The target is a PAAR domain-containing protein from Acinetobacter.

Target sequence: MATPYITIGCPTSGGGKVISGNSMFLIDGIPVACVGDKATCPTHKVVATIVSGDPYMQIFGKAAARVNDSLSCGCKLLPQQNLVVQDNGGGSAQSSSASKAR

Starting binder sequence: SAELKKFKVSKKQLKAFMKFIAKLTKAGIKTSEEFVELAREFHKEQGLPEELFKLQVKEAEKAAKHAANERSKAMTYMATFANIMEALANS

Modelled complex:
């Protein structure tokens, strides 16, 4: 089952990716990111901070970030790309290598 | 809540709980019910009061009221338990 939560490696609308998270809380082996965690942002040329999340899922007082939650630079968090992408609006550009036969 | 403040958690118990959580999230626990059963056993093994466990379940139910699916509910339960353990170990 998919969750709305963000993990390390998730893309941002500014062309960046999430680079920190809580190693104690994993989704499919990947740490969940929370308010206060960091993402790169090539568009704004900064390392941005996650500033919004799910108030009902807090990890040590830090809300777990969701798809469409905000970064300090104004960009948005986007869903994980390295797990499953096949139905997120159709046109995936990913290669059809044997690893994707799963 | 004020009901939780009467309990104490040692740093050793907190460390054990965080290892327990890490193992469960790595194994891919999918339901809140599965987590609750394992958490009950953890509390017994660690000598933590059953009243604390019941309050943690109650808080987790409140936090997970809006969970999108059972996997998200399980994660919210684990986070709620961890938050309470950490708060009681550091207060």
């Amino acid at each position: 089952m998919a969750t709305p939560y963000i993990t390390i490696g998730c893309p941002t609308s500014g062309g960046g990716k999430v680079i920190s998270g809580n190693s104690m809380f994993l989704i499919d082996g990947i740490p969940v990111a929370c308010v206060g965690d960091k993402a790169t942002c090539p568009t704004h040329k900064v390392v941005a901070t996650i500033v919004s999340g799910d108030p009902y899922m807090q990890i040590f007082g830090k809300a777990a970030a969701r798809v469409n939650d905000s970064l300090s630079c104004g960009c948005k968090l986007l869903p994980q790309q390295n797990l499953v992408v096949q139905d997120n609006g159709g046109g995936s550009a990913q290669s059809s290598s044997a690893s994707k036969a799963r | 809540s004020a009901e939780l403040k009467k309990f104490k958690v040692s740093k050793k118990q907190l460390k054990a709980f965080m290892k327990f959580i890490a193992k469960l999230t790595k194994a891919g626990i999918k339901t809140s019910e599965e987590f609750v059963e394992l958490a009950r056993e953890f509390h017994k093994e660690q000598g933590l009061p059953e009243e604390l466990f019941k309050l943690q379940v109650k808080e987790a139910e409140k936090a997970a009221k809006h969970a999108a699916n059972e996997r998200s509910k399980a994660m919210t339960y684990m986070a709620t338990f961890a938050n309470i353990m950490e708060a009681l170990a550091n207060s």

All structures and binding effects described here are computed, and however plausible they seem, none has been measured.

The first candidate carries the binder mutations S72->G/E86->K, both in helix 5. S72 grazes the target's T3, P4 and Y5, and E86 rests against its F60. The candidate is predicted to bind more weakly than the starting design, which remains the incumbent. K86 still meets F60, but G72 has no lasting contact, and the binder's N69 and R71 lose contacts with the target's A2 and T3. Either the helix-loosening glycine or the charge reversal could be responsible.

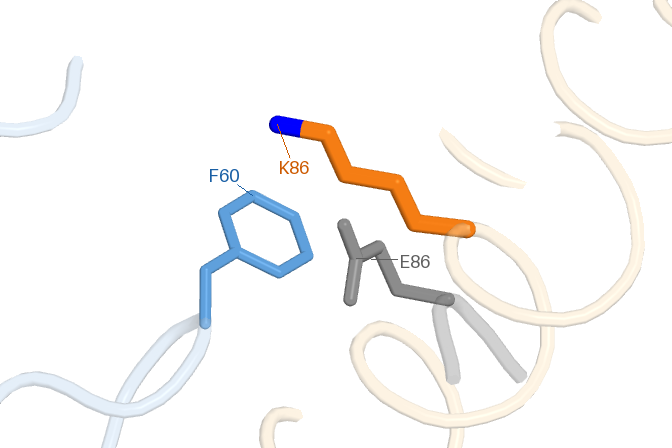
E86->K beside the target's F60, with the old side chain gray, the new one orange and target residues blue. In every panel, a dashed line is a polar contact in that particular model; the discussion ignores those that don't recur across predictions.

N83->Y replaces a helix 5 asparagine that hydrogen-bonds to the target backbone at Q58 and F60. Predicted binding is much weaker, and the binder cannot be placed reliably. A tyrosine ring probably cannot reproduce the close backbone pairing of a small amide.

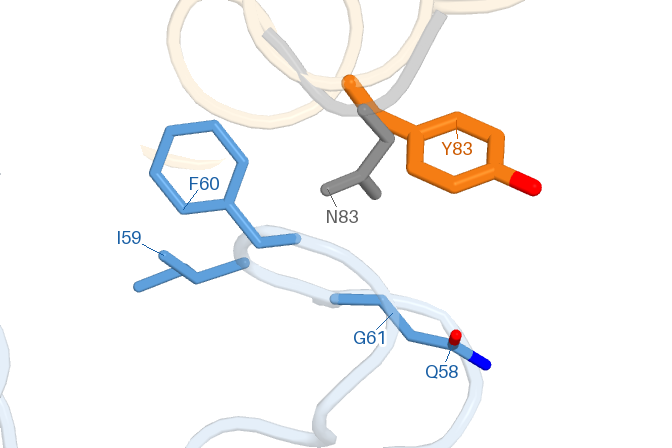
N83->Y with the target's Q58, I59, F60 and G61.

M75->I/M78->L alters two methionines of helix 5. M75 lies against the target's I27 and M57, while M78 only brushes its F25. This candidate is predicted to bind more weakly, and its position on the target is uncertain. Branched side chains may fit this surface less well than flexible methionine, though the two effects cannot be separated.

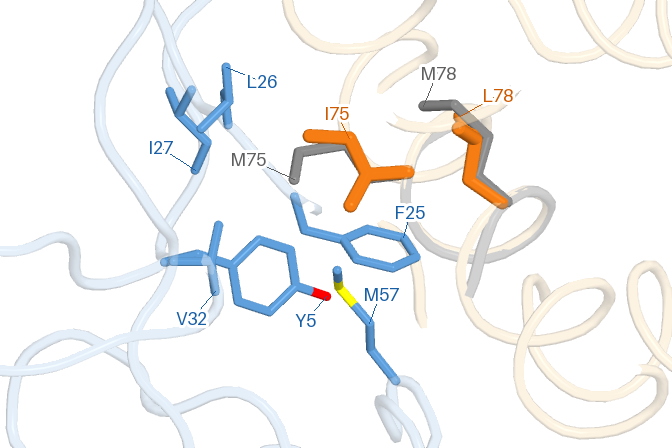
M75->I/M78->L, overlaid on the earlier pose, near the target's F25, I27 and M57.

K19->I/N83->Y combines a change at K19, a helix 2 residue with no stable target contact, with replacement of the asparagine that bonds to the target's Q58 and F60. The pair is predicted to bind much more weakly, again without a dependable pose. N83->Y alone suffices for such a loss, so little is learned about position 19.

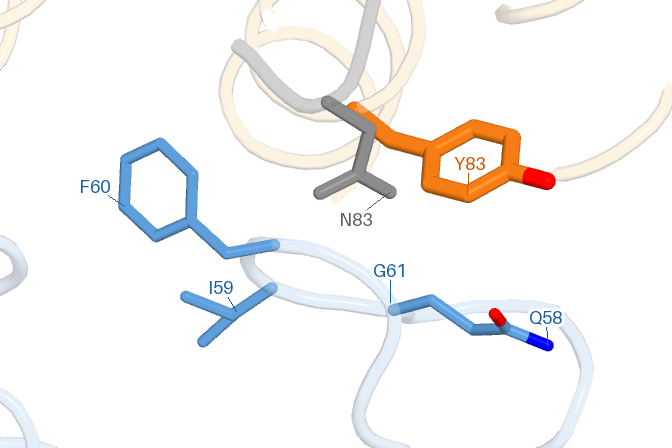
N83->Y with target residues Q58 to G61.

In S72->T/A82->V, both helix 5 residues gain a branch. S72 skims the target's T3 to Y5, and A82 sits against its F60. The candidate is predicted to bind more weakly. The binder shifts, so that T72 meets the target's V84 and bonds to the backbone of V85, and V82 reaches the target's F25 as well as F60. The binder's N69 and R71 lose contacts with the target's N-terminus. The new contacts apparently do not compensate for the rearrangement.

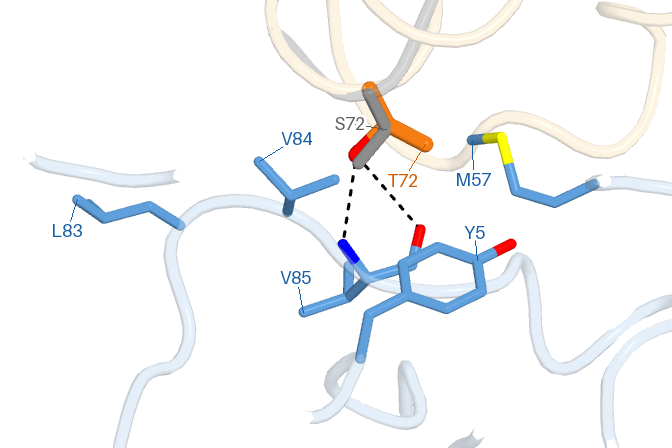
S72->T near the target's Y5, V84 and V85, with the old binder overlaid on the new pose.

N69->Y/E70->Y changes the junction of a loop and helix 5. Both original residues touch the target's M1, and N69 also hydrogen-bonds to the backbone of its A2. Much weaker binding is predicted, with no reliable placement. Adjacent rings may crowd the target's N-terminus or disturb the start of the helix.

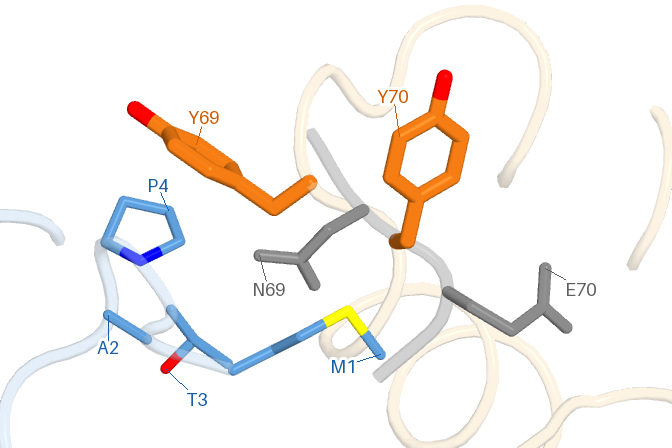
N69->Y/E70->Y, overlaid on the earlier pose, beside target residues M1 to P4.

V36->I lengthens a helix 3 residue that has no regular contact with the target. The candidate is predicted to bind about as tightly as the incumbent and is not retained. I36 also stays clear of the target, consistent with a neutral, conservative exchange.

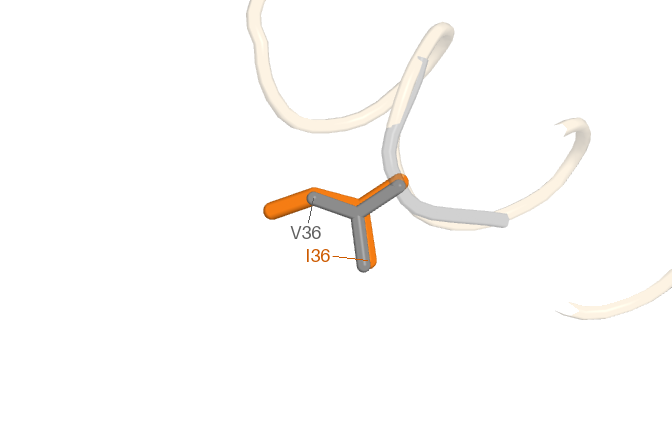
V36->I, with no target residue near enough to be drawn.

I21->Y replaces a helix 2 isoleucine that leans on the target's F25. This candidate is predicted to bind more tightly and becomes the incumbent. Y21 hydrogen-bonds to the backbone of the target's M24 and lies against M24 and I59. The binder's M75 gains the target's F25 and A82 gains I59, while the binder's T25 loses F25. Tyrosine probably suits the site by offering a ring to nonpolar side chains and a hydroxyl to exposed backbone. The N69 bond to the target's A2 and the R71 contact with its T3 also disappear, suggesting that neither is essential.

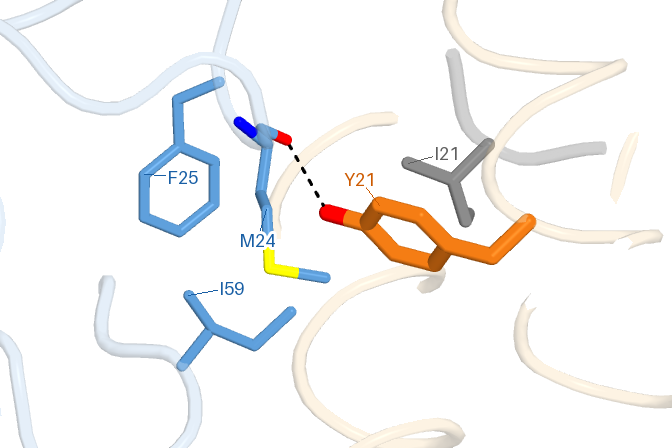
I21->Y with the target's M24, F25 and I59.

T76->I removes the hydroxyl from a helix 5 residue that abuts the target's M57. The result is predicted to bind much more weakly. I76 still touches M57, but the binder moves. The contacts offer no clear explanation, although the larger side chain may not fit the original arrangement.

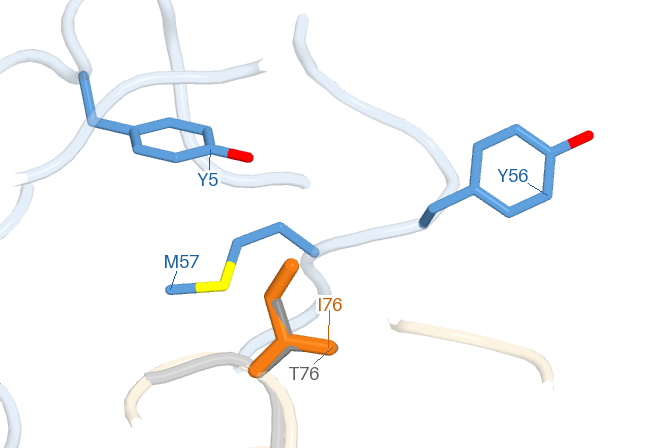
T76->I near the target's Y5, Y56 and M57, with the old binder overlaid on the new pose.

M75->L exchanges the methionine that now contacts the target's F25 and M57. Predicted binding is weaker. L75 keeps M57 but meets the target's I27 in place of F25. The shorter, branched leucine probably follows this hydrophobic surface less closely.

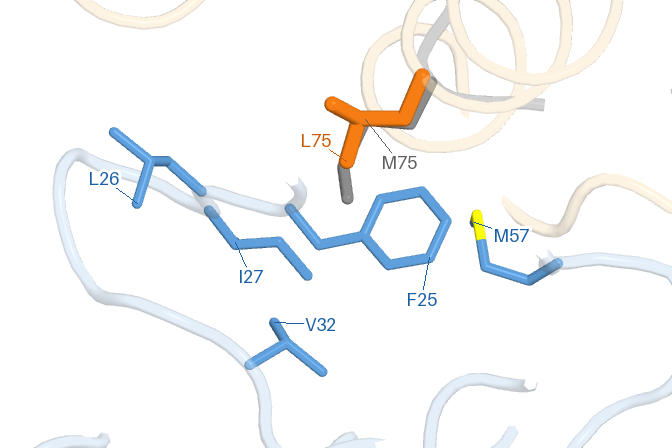
M75->L among the target's F25, I27 and M57.

A82->V/E86->L adds nonpolar bulk to helix 5, where A82 touches the target's I59 and F60 and E86 touches F60. The candidate is predicted to bind much more weakly. Both new residues meet F60, but the binder is repositioned, and positions 21 and 82 lose the target's I59. New contacts from R71 to the target's L83 and from M75 to its V32 accompany the move. Both A82->V candidates shift, hinting at limited room there, but neither isolates that mutation.

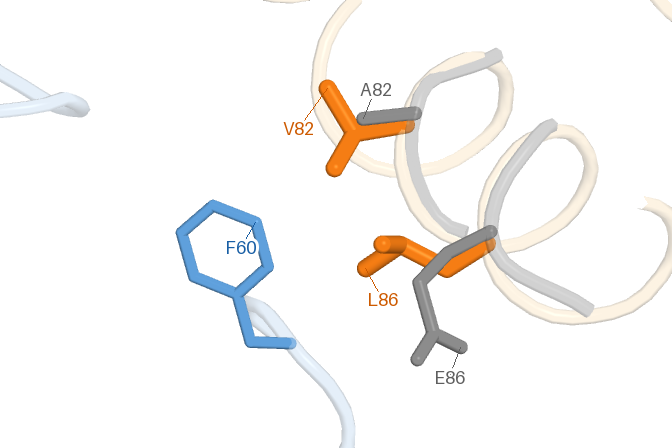
A82->V/E86->L beside the target's F60, with the old binder overlaid on the new pose.

A68->G removes the methyl group from a loop residue in marginal contact with the target's A2. The candidate is predicted to bind more tightly and replaces the incumbent. The backbone of G68 hydrogen-bonds to that of the target's V85. Glycine's flexibility and small size probably allow the two chains to approach.

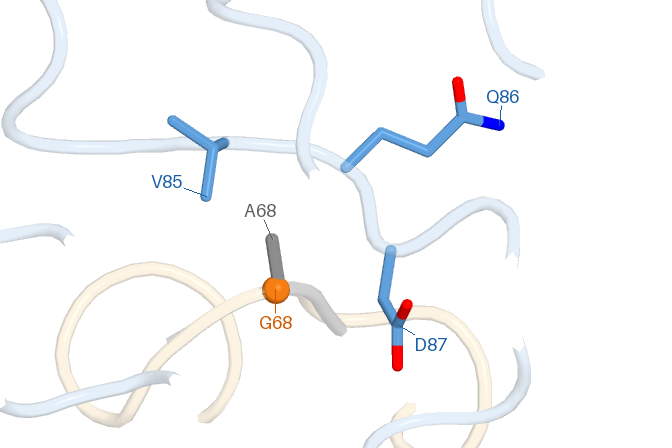
A68->G near the target's V85, Q86 and D87, with the old binder overlaid on the new pose.

T25->N/K73->R changes T25 in helix 2, which rests on the target's L26, and K73 in helix 5, which has no persistent contact. Tighter binding is predicted, and both mutations are carried forward. N25 keeps the L26 contact and hydrogen-bonds to the target backbone at S23, M24 and L26, while R73 remains unengaged. An amide can both donate and accept hydrogen bonds, making N25 a plausible contributor, but neither mutation is tested alone.

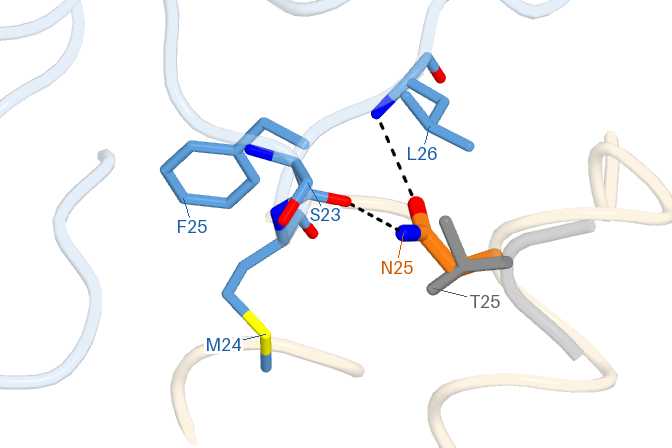
T25->N with the target's S23, M24, F25 and L26.

H66->F replaces a helix 4 histidine that lies against the target's Y56. Predicted binding is essentially unchanged, and the incumbent stays. F66 makes the same contact, suggesting that either ring serves.

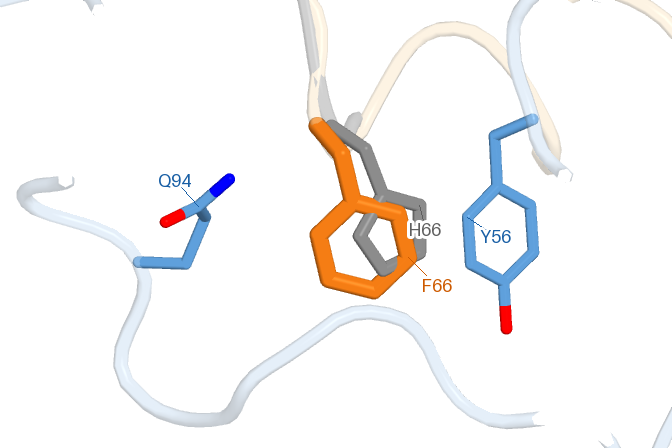
H66->F with the target's Y56 and Q94, the old binder overlaid on the new pose.

M75->F puts a ring in place of the methionine that, in this incumbent, spans the target's F25, I27 and M57. The candidate is predicted to bind much more weakly. F75 keeps these partners and adds the target's V32, I59 and V84, and the binder's Y21 and A82 gain F25. However, Y21 loses I59, and N25 loses its bonds to the target's S23 and L26. The rigid ring appears to win its contacts at the expense of those made by helix 2.

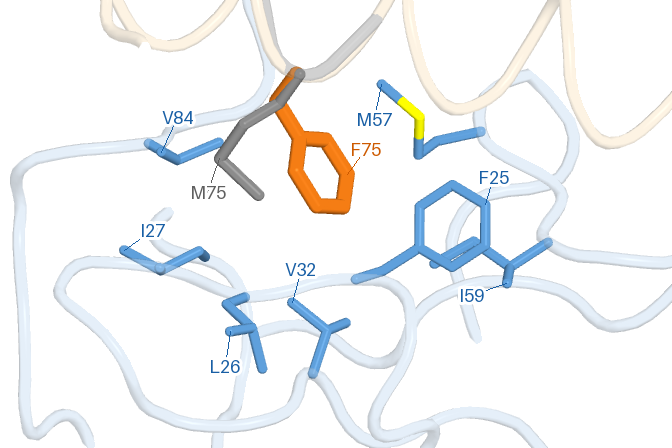
M75->F among the target's F25, I27, V32, M57, I59 and V84, with the old binder overlaid on the new pose.

A82->R introduces a long, charged side chain where alanine sits against the target's I59 and F60. It is predicted to bind much more weakly, and no trustworthy pose emerges. Arginine is probably too large and too polar for this spot.

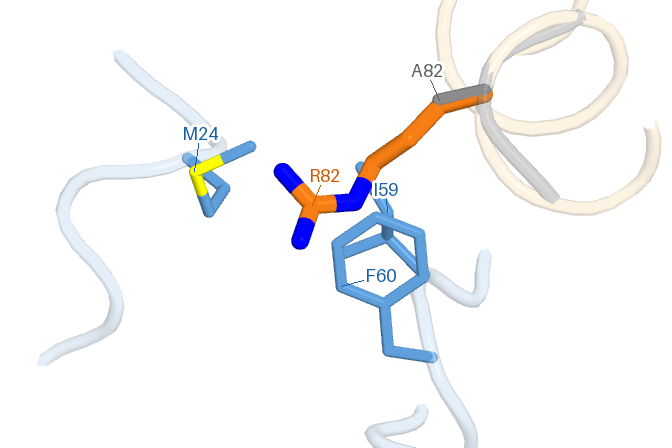
A82->R, overlaid on the earlier pose, near the target's M24, I59 and F60.

R71->K/N83->Q makes two conservative changes in helix 5. R71 forms a salt bridge with the target's D28, and N83 bonds to the target backbone at Q58 and F60 while touching I59. Predicted binding is much weaker. K71 lies against the target's L83 and V84 without the salt bridge, Q83 only grazes Q58, and the binder's M75 loses the target's M57. These polar interactions seem to need exact side-chain geometry, though their separate contributions are unknown.

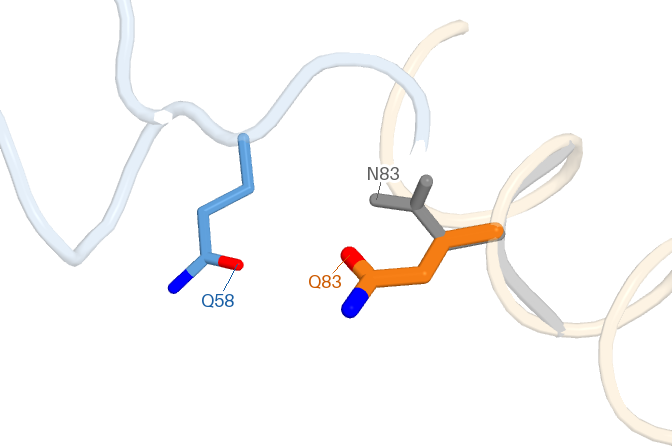
N83->Q beside the target's Q58, with the old binder overlaid on the new pose.

K26->R alters a helix 2 lysine that just reaches the target's L26. The candidate is predicted to bind about equally well and is not adopted. R26 keeps the charge and the glancing contact, so the interface probably changes little.

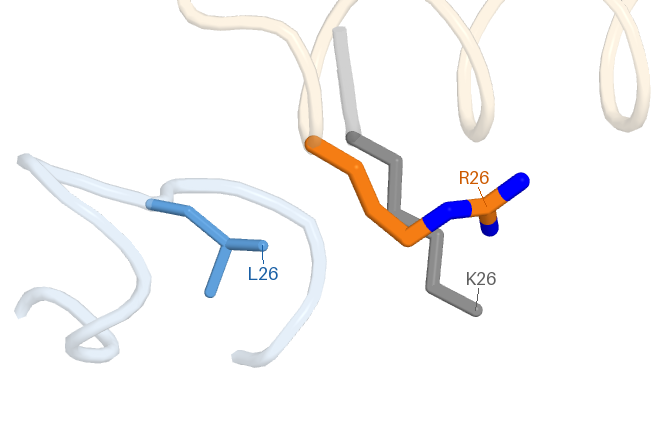
K26->R beside the target's L26.

A63->K extends a helix 4 residue in faint contact with the target's Y56. No appreciable change in binding is predicted, and the incumbent stands. K63 lies more fully against Y56, but this peripheral contact apparently adds little.

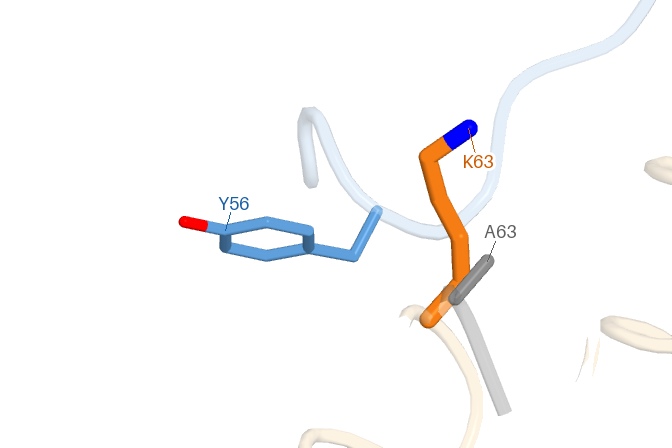
A63->K beside the target's Y56.

The best design carries I21->Y/T25->N/A68->G/K73->R. It is predicted to bind much more tightly than the starting design, and its interface is modelled with confidence.

Final binder sequence: SAELKKFKVSKKQLKAFMKFYAKLNKAGIKTSEEFVELAREFHKEQGLPEELFKLQVKEAEKAAKHAGNERSRAMTYMATFANIMEALANS

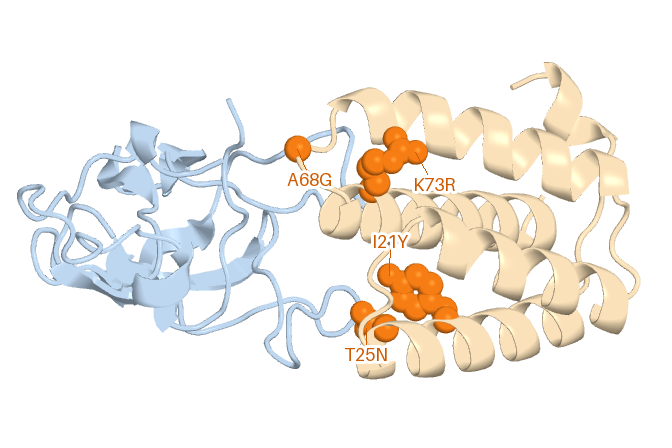
The final complex, with the target pale blue, the binder pale orange and side chains that differ from the start as orange spheres.

The predictions favor a binder that covers the hydrophobic side chains of two target loops, S23 to D28 and Y56 to F60, while hydrogen-bonding to their backbones. On binder helix 2, this means M18 against the target's M24 and F60, a tyrosine at 21 that combines packing with a backbone bond, and probably an asparagine at 25. On helix 5, it means flexible methionine at 75 against the target's F25, I27 and M57, threonine at 76, and alanines at 79 and 82 against the target's F25, I59 and F60. The binder's N83 pairs with the target backbone at Q58 and F60, R71 pairs with the target's D28, and E86 borders its F60. Glycine is preferred at binder position 68, whereas the tested changes at 26, 36, 63 and 66 make little difference.

The predictions disfavor branched or aromatic replacements at binder position 75, added bulk at 76 or 82, longer side chains at 83, and paired tyrosines at 69 and 70. Extra contacts are not expected to help when they displace the binder or break its hydrogen bonds to the target backbone.